The site considered here, on a DUF732 domain-containing protein from Actinomycetes, poses a problem of mixed chemistry. Its helices present aromatic and aliphatic side chains right beside glutamates, glutamines and lysines. A partner must cover the nonpolar surface without stripping water from charged groups that get nothing in return. The partner here is a helical minibinder of 63 residues.

Target sequence: MFGGAVVSAPRAAAACNLTPADDQYVKLLAQNKMVHNADYSDCHEAAEGRWFADQVRANPNPYGEGQELINMITRTTPMSQAQAEWEVESAIFVYAPDLIPKIKAQAGQQGPPPA

Starting binder: MSDEEILLVFRYLIKILLEDILGSPDIESEQDFTDEEKDKARELAQEFIKNNPPYSEFFEEIL

Predicted complex (target, then binder):
Amino acid sequence: MFGGAVVSAPRAAAACNLTPADDQYVKLLAQNKMVHNADYSDCHEAAEGRWFADQVRANPNPYGEGQELINMITRTTPMSQAQAEWEVESAIFVYAPDLIPKIKAQAGQQGPPPA
Amino acid sequence: MSDEEILLVFRYLIKILLEDILGSPDIESEQDFTDEEKDKARELAQEFIKNNPPYSEFFEEIL
Repeated sequence: MFGGAVVSAPRAAAACNLTPADDQYVKLLAQNKMVHNADYSDCHEAAEGRWFADQVRANPNPYGEGQELINMITRTTPMSQAQAEWEVESAIFVYAPDLIPKIKAQAGQQGPPPA
Repeated sequence: MSDEEILLVFRYLIKILLEDILGSPDIESEQDFTDEEKDKARELAQEFIKNNPPYSEFFEEIL
């Protein structure tokens, strides 16, 4: 059944050339007890993180894209909300830190008005 | 900074970011810090930010 063009987290078996940023991302995910079975490698995990950052960078609303990615993870995996938030935020922190000020500005626009 | 110190700084800064931008208001992060870890992380984060300009624009206002 074809449900349209859905881009999920990549299954990339890209060449395993881990950069220092990739190593940091893998370590950050381990801190939240993110369970990957023996079939996942550090290369697969880093490729997913880079993919998250690429999606966020490509969207004119990177705050909204970050929220959509978190929701996708919680719908398609057994990860908790906290784990999904950590996974996406760590990817942005490591791979796209230049986007952080824009994401904060957009989050402020989406927040409820002060009392 | 050692590898362990870098990881402590990253955990600390990412928890701050979650609280400020992407985190849900009722969801606690699973990152726990002792008081000693918080004090060490704050000192090391100031050095990290100074040496890594992409991070300094945001975190100088928070720290």

All structures and binding effects described here are computed, and none is measured. At the outset, the binder's first helix lies across target Leu28, Trp86, Glu89 and Phe93, its second reaches Ala82, and its fourth meets Pro97 and Ile100. Each step makes several changes to the reference, the best design so far. Changed residues always belong to the binder.

The first step changes Ile21 to Tyr and Ser24 to Pro. Ile21, in the first helix, rests against target Glu89, Ile103 and Lys104, while Ser24, in the following loop, hydrogen-bonds to target Gln81 and Glu85. The variant comes out far behind in the prediction, with no reliable binding geometry. Tyrosine may be too bulky, and proline lacks the backbone NH that could donate a hydrogen bond to Glu85.

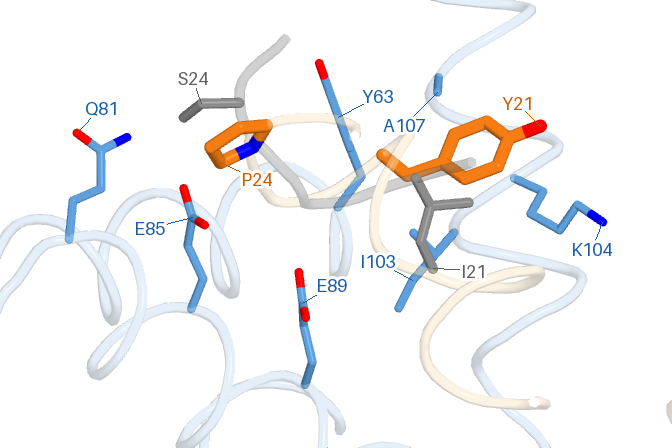
Ile21 to Tyr and Ser24 to Pro near target Glu85, Glu89 and Ile103, with old side chains gray, new ones orange and target residues blue. The close-ups each come from a single predicted structure, whose polar contacts are dashed; the text goes by what most predictions agree on, which may be fewer bonds.

The next step combines Ile14 to His, Leu22 to Lys and Ser24 to Gln. Ile14 sits among target Leu28, Trp86, Glu89, Ser90 and Phe93; Leu22 touches target Tyr63, Gln67 and Glu89; Ser24 has its two polar partners. The design is predicted to bind much worse, and its placement is uncertain. Burying a polar imidazole in the largely hydrophobic surroundings of position 14 is a plausible cost, though the other changes may contribute.

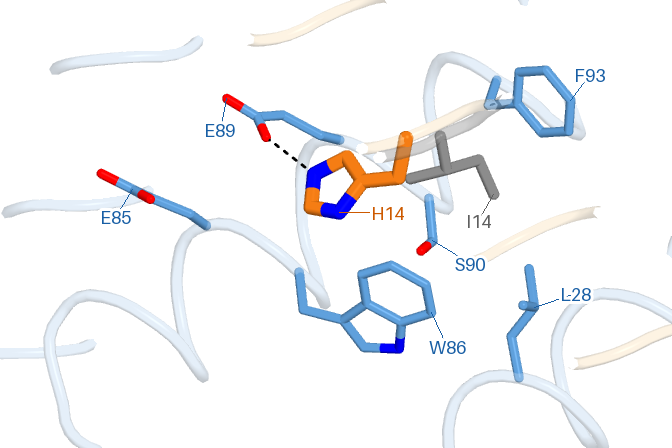
Ile14 to His among target Leu28, Trp86, Ser90 and Phe93.

Ser24 to Leu is then tried with Ile27 to Val and Phe58 to Ile. In the second helix, Ile27 meets target Gln81 and Ala82; in the fourth, Phe58 lies on target Ile100 and Lys104. The set is predicted to be tolerated, about level with the reference, and is not kept. Leu24 leans on Glu85, Val27 loses steady contact, and Ile58 touches Ile100 and Pro101. The serine's hydrogen bonds therefore seem dispensable, at least in this combination.

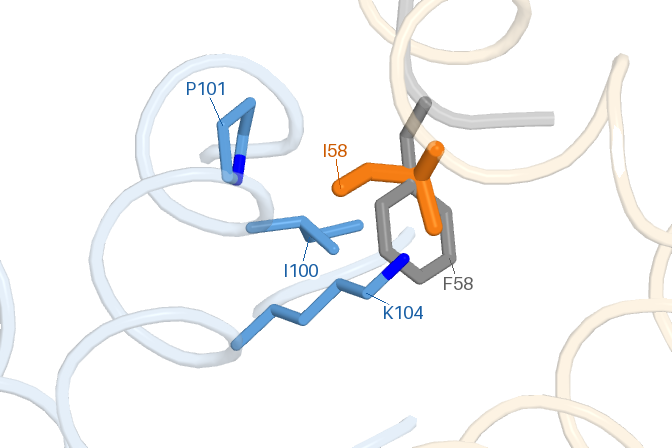
Phe58 to Ile beside target Ile100, Pro101 and Lys104.

Another step makes Arg11 to Phe, Leu22 to Tyr and Gly23 to Lys. Arg11 lies against target Gln31 and Trp86, Leu22 against Tyr63, Gln67 and Glu89, and Gly23, in the loop, grazes Glu85. The modelled interface deteriorates. Phe11 keeps the arginine's neighbors, Lys23 finds no lasting partner, and Tyr22 reaches target Ile70 and hydrogen-bonds to Glu89. However, binder Ile14, Leu17 and Ile21 all lose Glu89, so the new bond may come at the expense of packing along the helix.

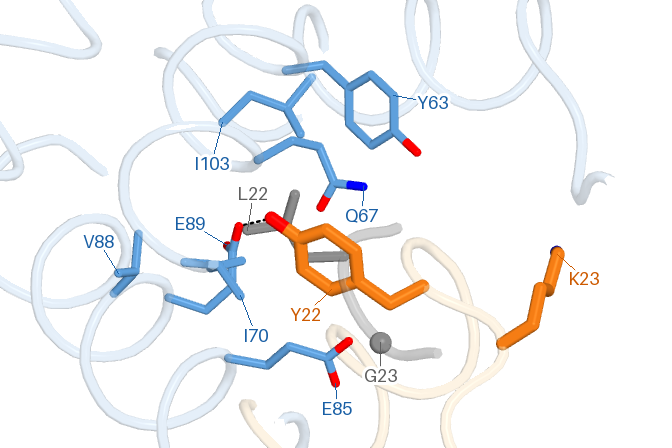
Leu22 to Tyr and Gly23 to Lys near target Gln67, Ile70, Glu85 and Glu89.

Arg11 to Tyr is paired with Leu17 to Ala. The arginine borders target Gln31 and Trp86, and the leucine spans target Glu89, Phe93 and Ile100. By the model, this variant is far less likely to bind, and no dependable complex emerges. Alanine probably leaves a gap in the middle of the interface, while a rigid ring may fit position 11 less well than a flexible chain.

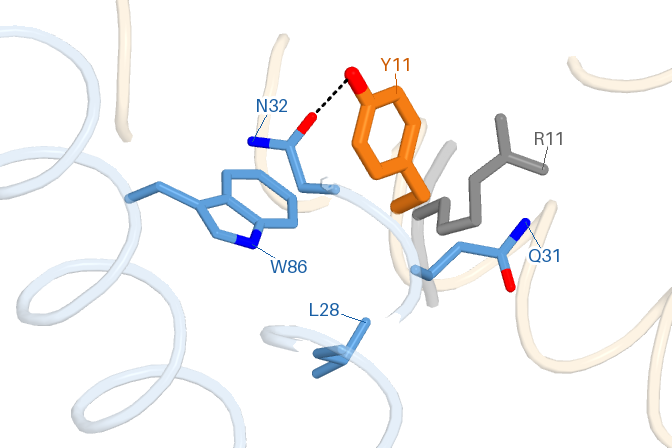
Arg11 to Tyr near target Leu28, Gln31, Asn32 and Trp86.

Leu13, which touches target Phe93, and Gly23, at the fringe of target Glu85, are changed together: Leu13 to Trp and Gly23 to His. The pair is predicted to be severely damaging, leaving the binder without a credible position. An indole may crowd the space beside Phe93, and the turn out of the helix may need backbone angles that glycine adopts most easily.

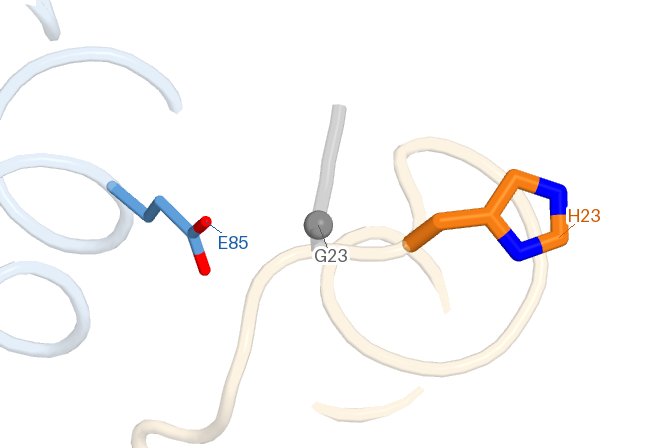
Gly23 to His near target Glu85, with the variant laid onto the earlier design's pose.

The following step changes Leu18 to Ile and Ser24 to Asp. Leu18 contacts target Glu85, Trp86 and Glu89, and Ser24 bonds to Gln81 and Glu85. The variant comes out ahead in the prediction and becomes the reference. Ile18 keeps the same three partners, while Asp24 gives up the hydrogen bonds and puts a like charge near Glu85, which would ordinarily be unfavorable. Elsewhere, binder Ile21 gains target Tyr63, Leu22 gains Glu85 and Glu30 gains Ala82, as binder positions 14, 17 and 21 lose Glu89. The helix may be reseated, but the contacts do not clearly explain the gain.

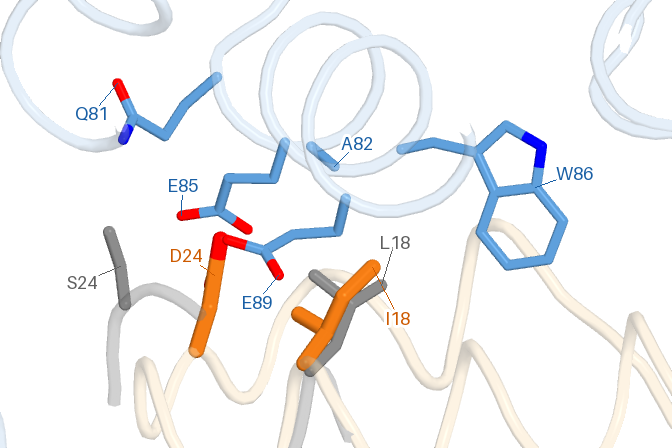
Leu18 to Ile and Ser24 to Asp beside target Gln81, Glu85, Trp86 and Glu89.

On this background come Leu17 to Met, Gln31 to Phe and Pro54 to Val. Leu17 now touches target Phe93 and Ile100; binder Gln31 hydrogen-bonds to target Asn32 and touches Trp86; Pro54, in the fourth helix, meets target Pro97. The modelled interface improves, and all three changes are carried forward. Met17 reaches Glu89 as well, Phe31 lies against Asn32 and Trp86, and Val54 adds target Asp98. A flexible nonpolar chain and a ring beside the tryptophan may both extend the packing, although neither is tested alone.

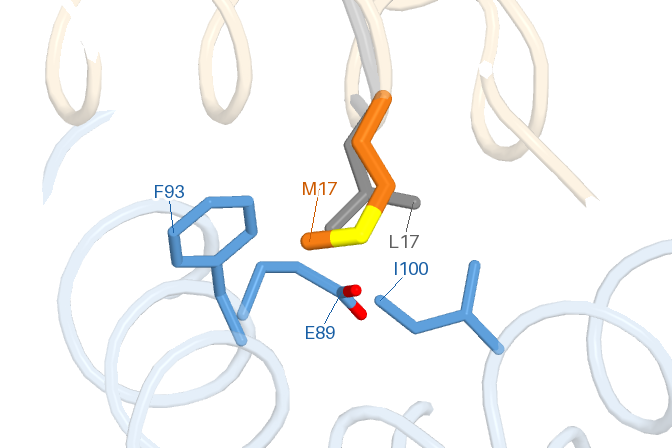
Leu17 to Met against target Glu89, Phe93 and Ile100.

Next are Met17 to Glu, Asp24 to Gln and Asp26 to Glu. Met17 covers target Glu89, Phe93 and Ile100, Asp24 adjoins Glu85, and Asp26 only brushes Ala82. Predicted binding is much worse, with no trustworthy arrangement of the two proteins. Glu17 is the likeliest cause, since it would bury a carboxylate against hydrophobic residues and beside another acid.

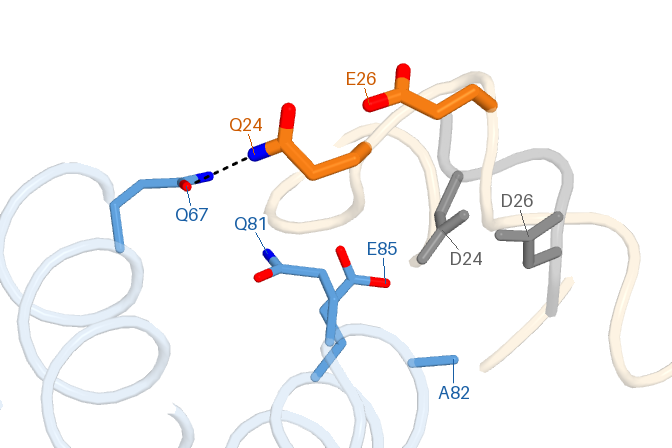
Asp24 to Gln and Asp26 to Glu near target Gln81, Ala82 and Glu85.

Leu13 to Ala, Leu22 to Phe and Val54 to Ile form another step. The old residues touch, respectively, target Phe93, Glu85 and Glu89, and Pro97 and Asp98. This design falls far behind the reference in the prediction. Ala13 and Ile54 keep their partners, and Phe22 spreads over target Tyr63, Gln67, Ile70, Glu89 and Ile103. Binder Asp20 loses its salt bridge to target Lys104, though Glu61 forms one instead. The ring may displace the helix, or alanine may cover Phe93 too thinly; wider contact does not guarantee a better fit.

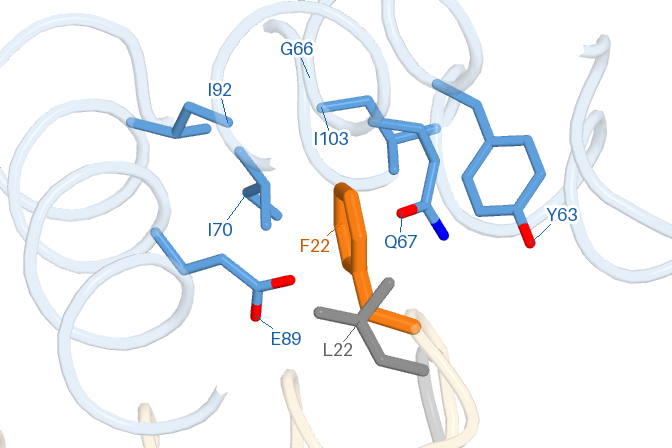
Leu22 to Phe among target Tyr63, Gln67, Ile70, Glu89 and Ile103.

The next changes are Phe10 to Ala, Ile27 to Val and Ala45 to Ser. Phe10 touches target Gln24, Leu28 and Phe93, Ile27 touches Ala82, and Ala45, in the third helix, has no stable target contact. The combination is predicted to be advantageous and becomes the reference. Ala10 retains only Phe93, Val27 skims Trp86, and Ser45 stays out of contact. Meanwhile binder Arg11 gains a hydrogen bond to target Asn32, Ile14 regains Glu89, and Phe31 reaches Gln83. Removing bulk may let the neighboring residues settle more closely.

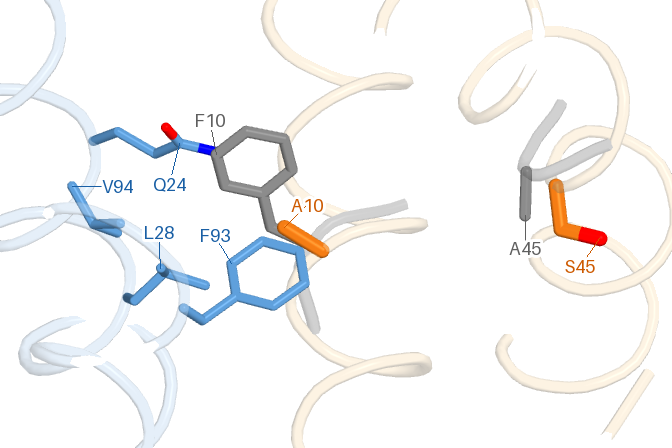
Phe10 to Ala and Ala45 to Ser, shown with target Gln24, Leu28, Phe93 and Val94.

Arg11 to Leu then accompanies Ile21 to Arg and Glu30 to Gln. Arg11 touches target Gln31 and Trp86 and bonds to Asn32; Ile21 meets target Tyr63, Ile103 and Lys104; Glu30 bonds to target Ser80 and touches Ala82. The modelled interface deteriorates sharply. Arg21 forms a salt bridge with Glu89, but Leu11 and Gln30 lack the former hydrogen bonds, and binder Met17, Ile18 and Leu22 each lose a contact. The new ion pair apparently cannot repay these losses.

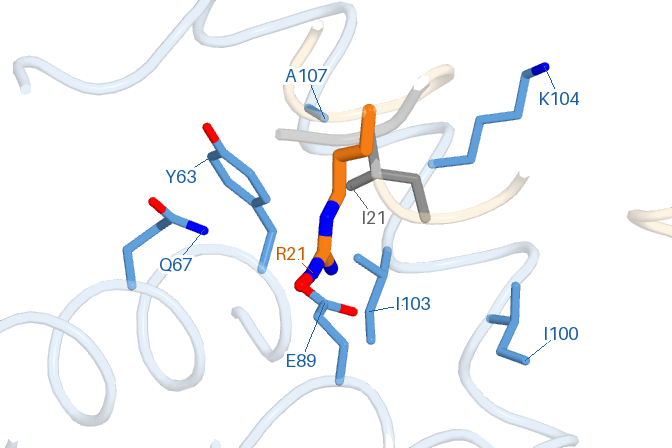
Ile21 to Arg near target Tyr63, Glu89, Ile103 and Lys104.

Two conservative changes follow, Ile6 to Leu and Asp20 to Glu. Ile6 is barely within reach of target Gln24, and Asp20 forms a salt bridge with target Lys104. The variant is predicted to bind worse. Leu6 has no steady partner, and Glu20 keeps the bridge and adds a backbone hydrogen bond to Lys104. Binder Arg11 loses its bond to target Asn32, and Tyr55 loses Ile100, suggesting a small shift across the interface.

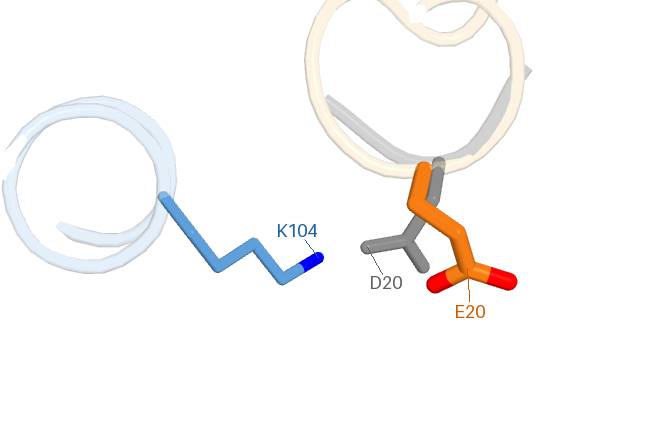
Asp20 to Glu beside target Lys104.

Asp20 to Glu is also tried with Asn51 to Glu, replacing the partner of target Lys104 and a third-helix residue that makes no regular target contact. The result comes out behind in the prediction. Glu20 retains the salt bridge but no longer packs against the lysine, and Glu51 remains unengaged. The recurrence suggests that aspartate's shorter reach suits this position.

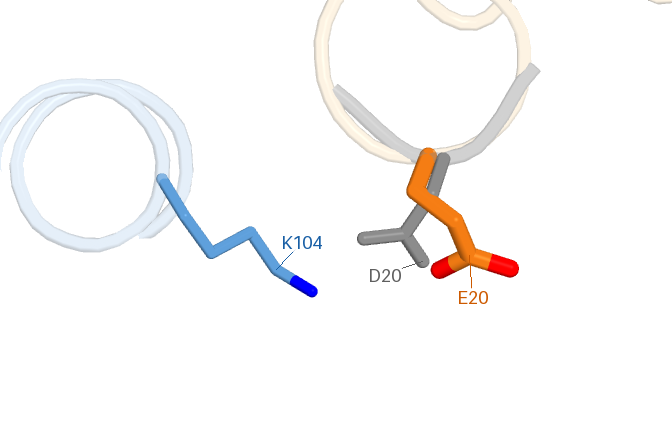
Asp20 to Glu with target Lys104.

A further step joins Ile6 to Leu with Gln46 to Lys and Ile49 to Val. Ile6 grazes target Gln24, while the other two, in the third helix, have no steady target partners. The model rates this design less likely to bind. The new residues are just as peripheral, although binder Tyr55 again loses target Ile100. Direct contacts explain little here, and the effect may run through the binder's own fold.

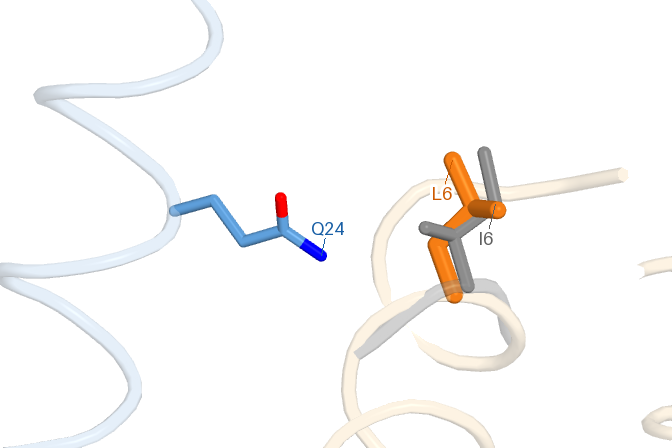
Ile6 to Leu near target Gln24.

Lys15 to Arg is combined with Asp20 to Glu and Ile49 to Val. Lys15 lightly touches target Trp86, Asp20 pairs with Lys104, and Ile49 is out of contact. The set is predicted to be strongly damaging. Arg15 remains marginal and Glu20 keeps the bridge, but binder Arg11 and Glu30 lose their bonds to target Asn32 and Ser80, and Phe33 leaves Trp86. Even chemically similar replacements may together loosen distant contacts.

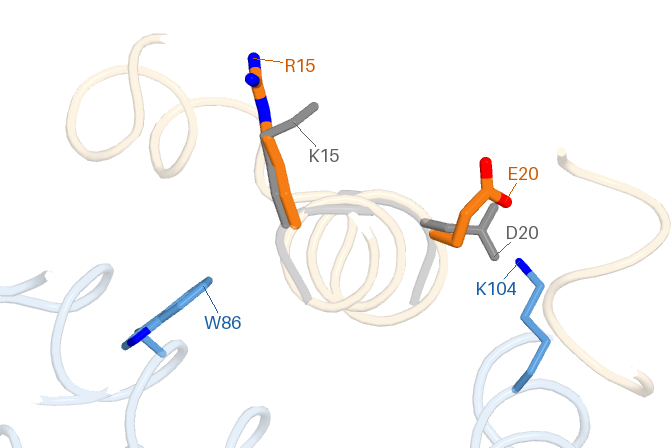
Asp20 to Glu and Lys15 to Arg with target Lys104 and Trp86.

Then come Ala10 to Phe, Ile21 to Leu and Tyr55 to Phe. Ala10 touches target Phe93, and Ile21 touches Tyr63, Ile103 and Lys104. Tyr55 lies on target Phe93, Pro97 and Ile100 and hydrogen-bonds to the Phe93 backbone. The design is predicted to bind far worse. Phe10 recovers target Gln24 and Leu28, but Leu21 loses Tyr63, Phe55 lacks the bonding hydroxyl, and binder Phe48 loses Phe93. Restored bulk, altered branching and the missing bond could each contribute.

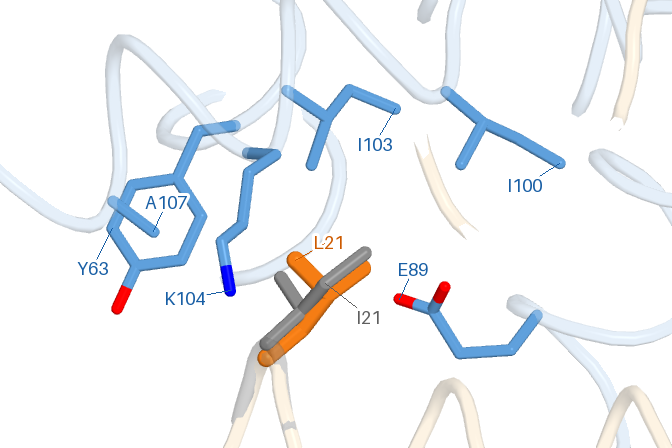
Ile21 to Leu near target Tyr63, Ile103 and Lys104.

The best design overall is thus the reference established by Phe10 to Ala, Ile27 to Val and Ala45 to Ser. It also carries Leu17 to Met, Leu18 to Ile, Ser24 to Asp, Gln31 to Phe and Pro54 to Val. It is predicted to bind far better than the starting design, with a confidently modelled interface.

Final binder: MSDEEILLVARYLIKIMIEDILGDPDVESEFDFTDEEKDKARELSQEFIKNNPVYSEFFEEIL

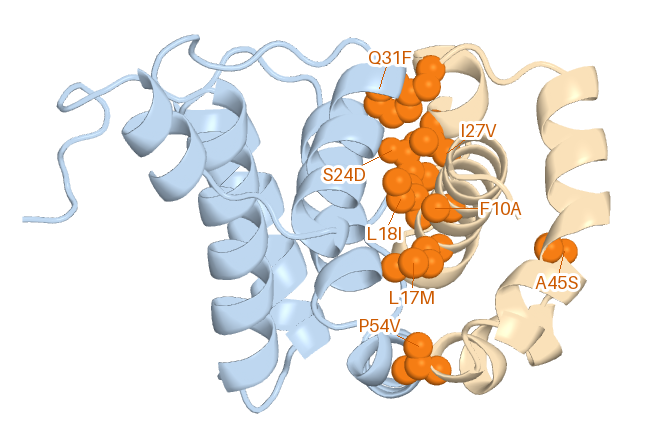
The whole final complex, with the target pale blue, the binder pale orange and side chains that differ from the start as orange spheres.

The predictions favor a closely fitted nonpolar face over target Trp86, Phe93 and Ile100, with the first helix supplying Leu13, Ile14, Met17 and Ile18, then Ile21 against target Tyr63 and Ile103, and Leu22 against Glu85 and Glu89. A small residue at binder position 10 and an aromatic one at 31 accompany gains, while Phe58 extends the cover over target Ile100. Around this core, the favored design has polar links from binder Arg11 to target Asn32, Asp20 to Lys104, Glu30 to Ser80, and Tyr55 to the Phe93 backbone.

Because changes always come in groups, each preference remains an inference. The predictions weigh against polar residues at binder positions 14 and 17, alanine at 13 or 17, rings at 11, 13, 21 and 22, lengthening Asp20, and replacing Ile21 or Gly23. Above all, they disfavor an extra bond to target Glu89 when it comes with a loss of the surrounding packing.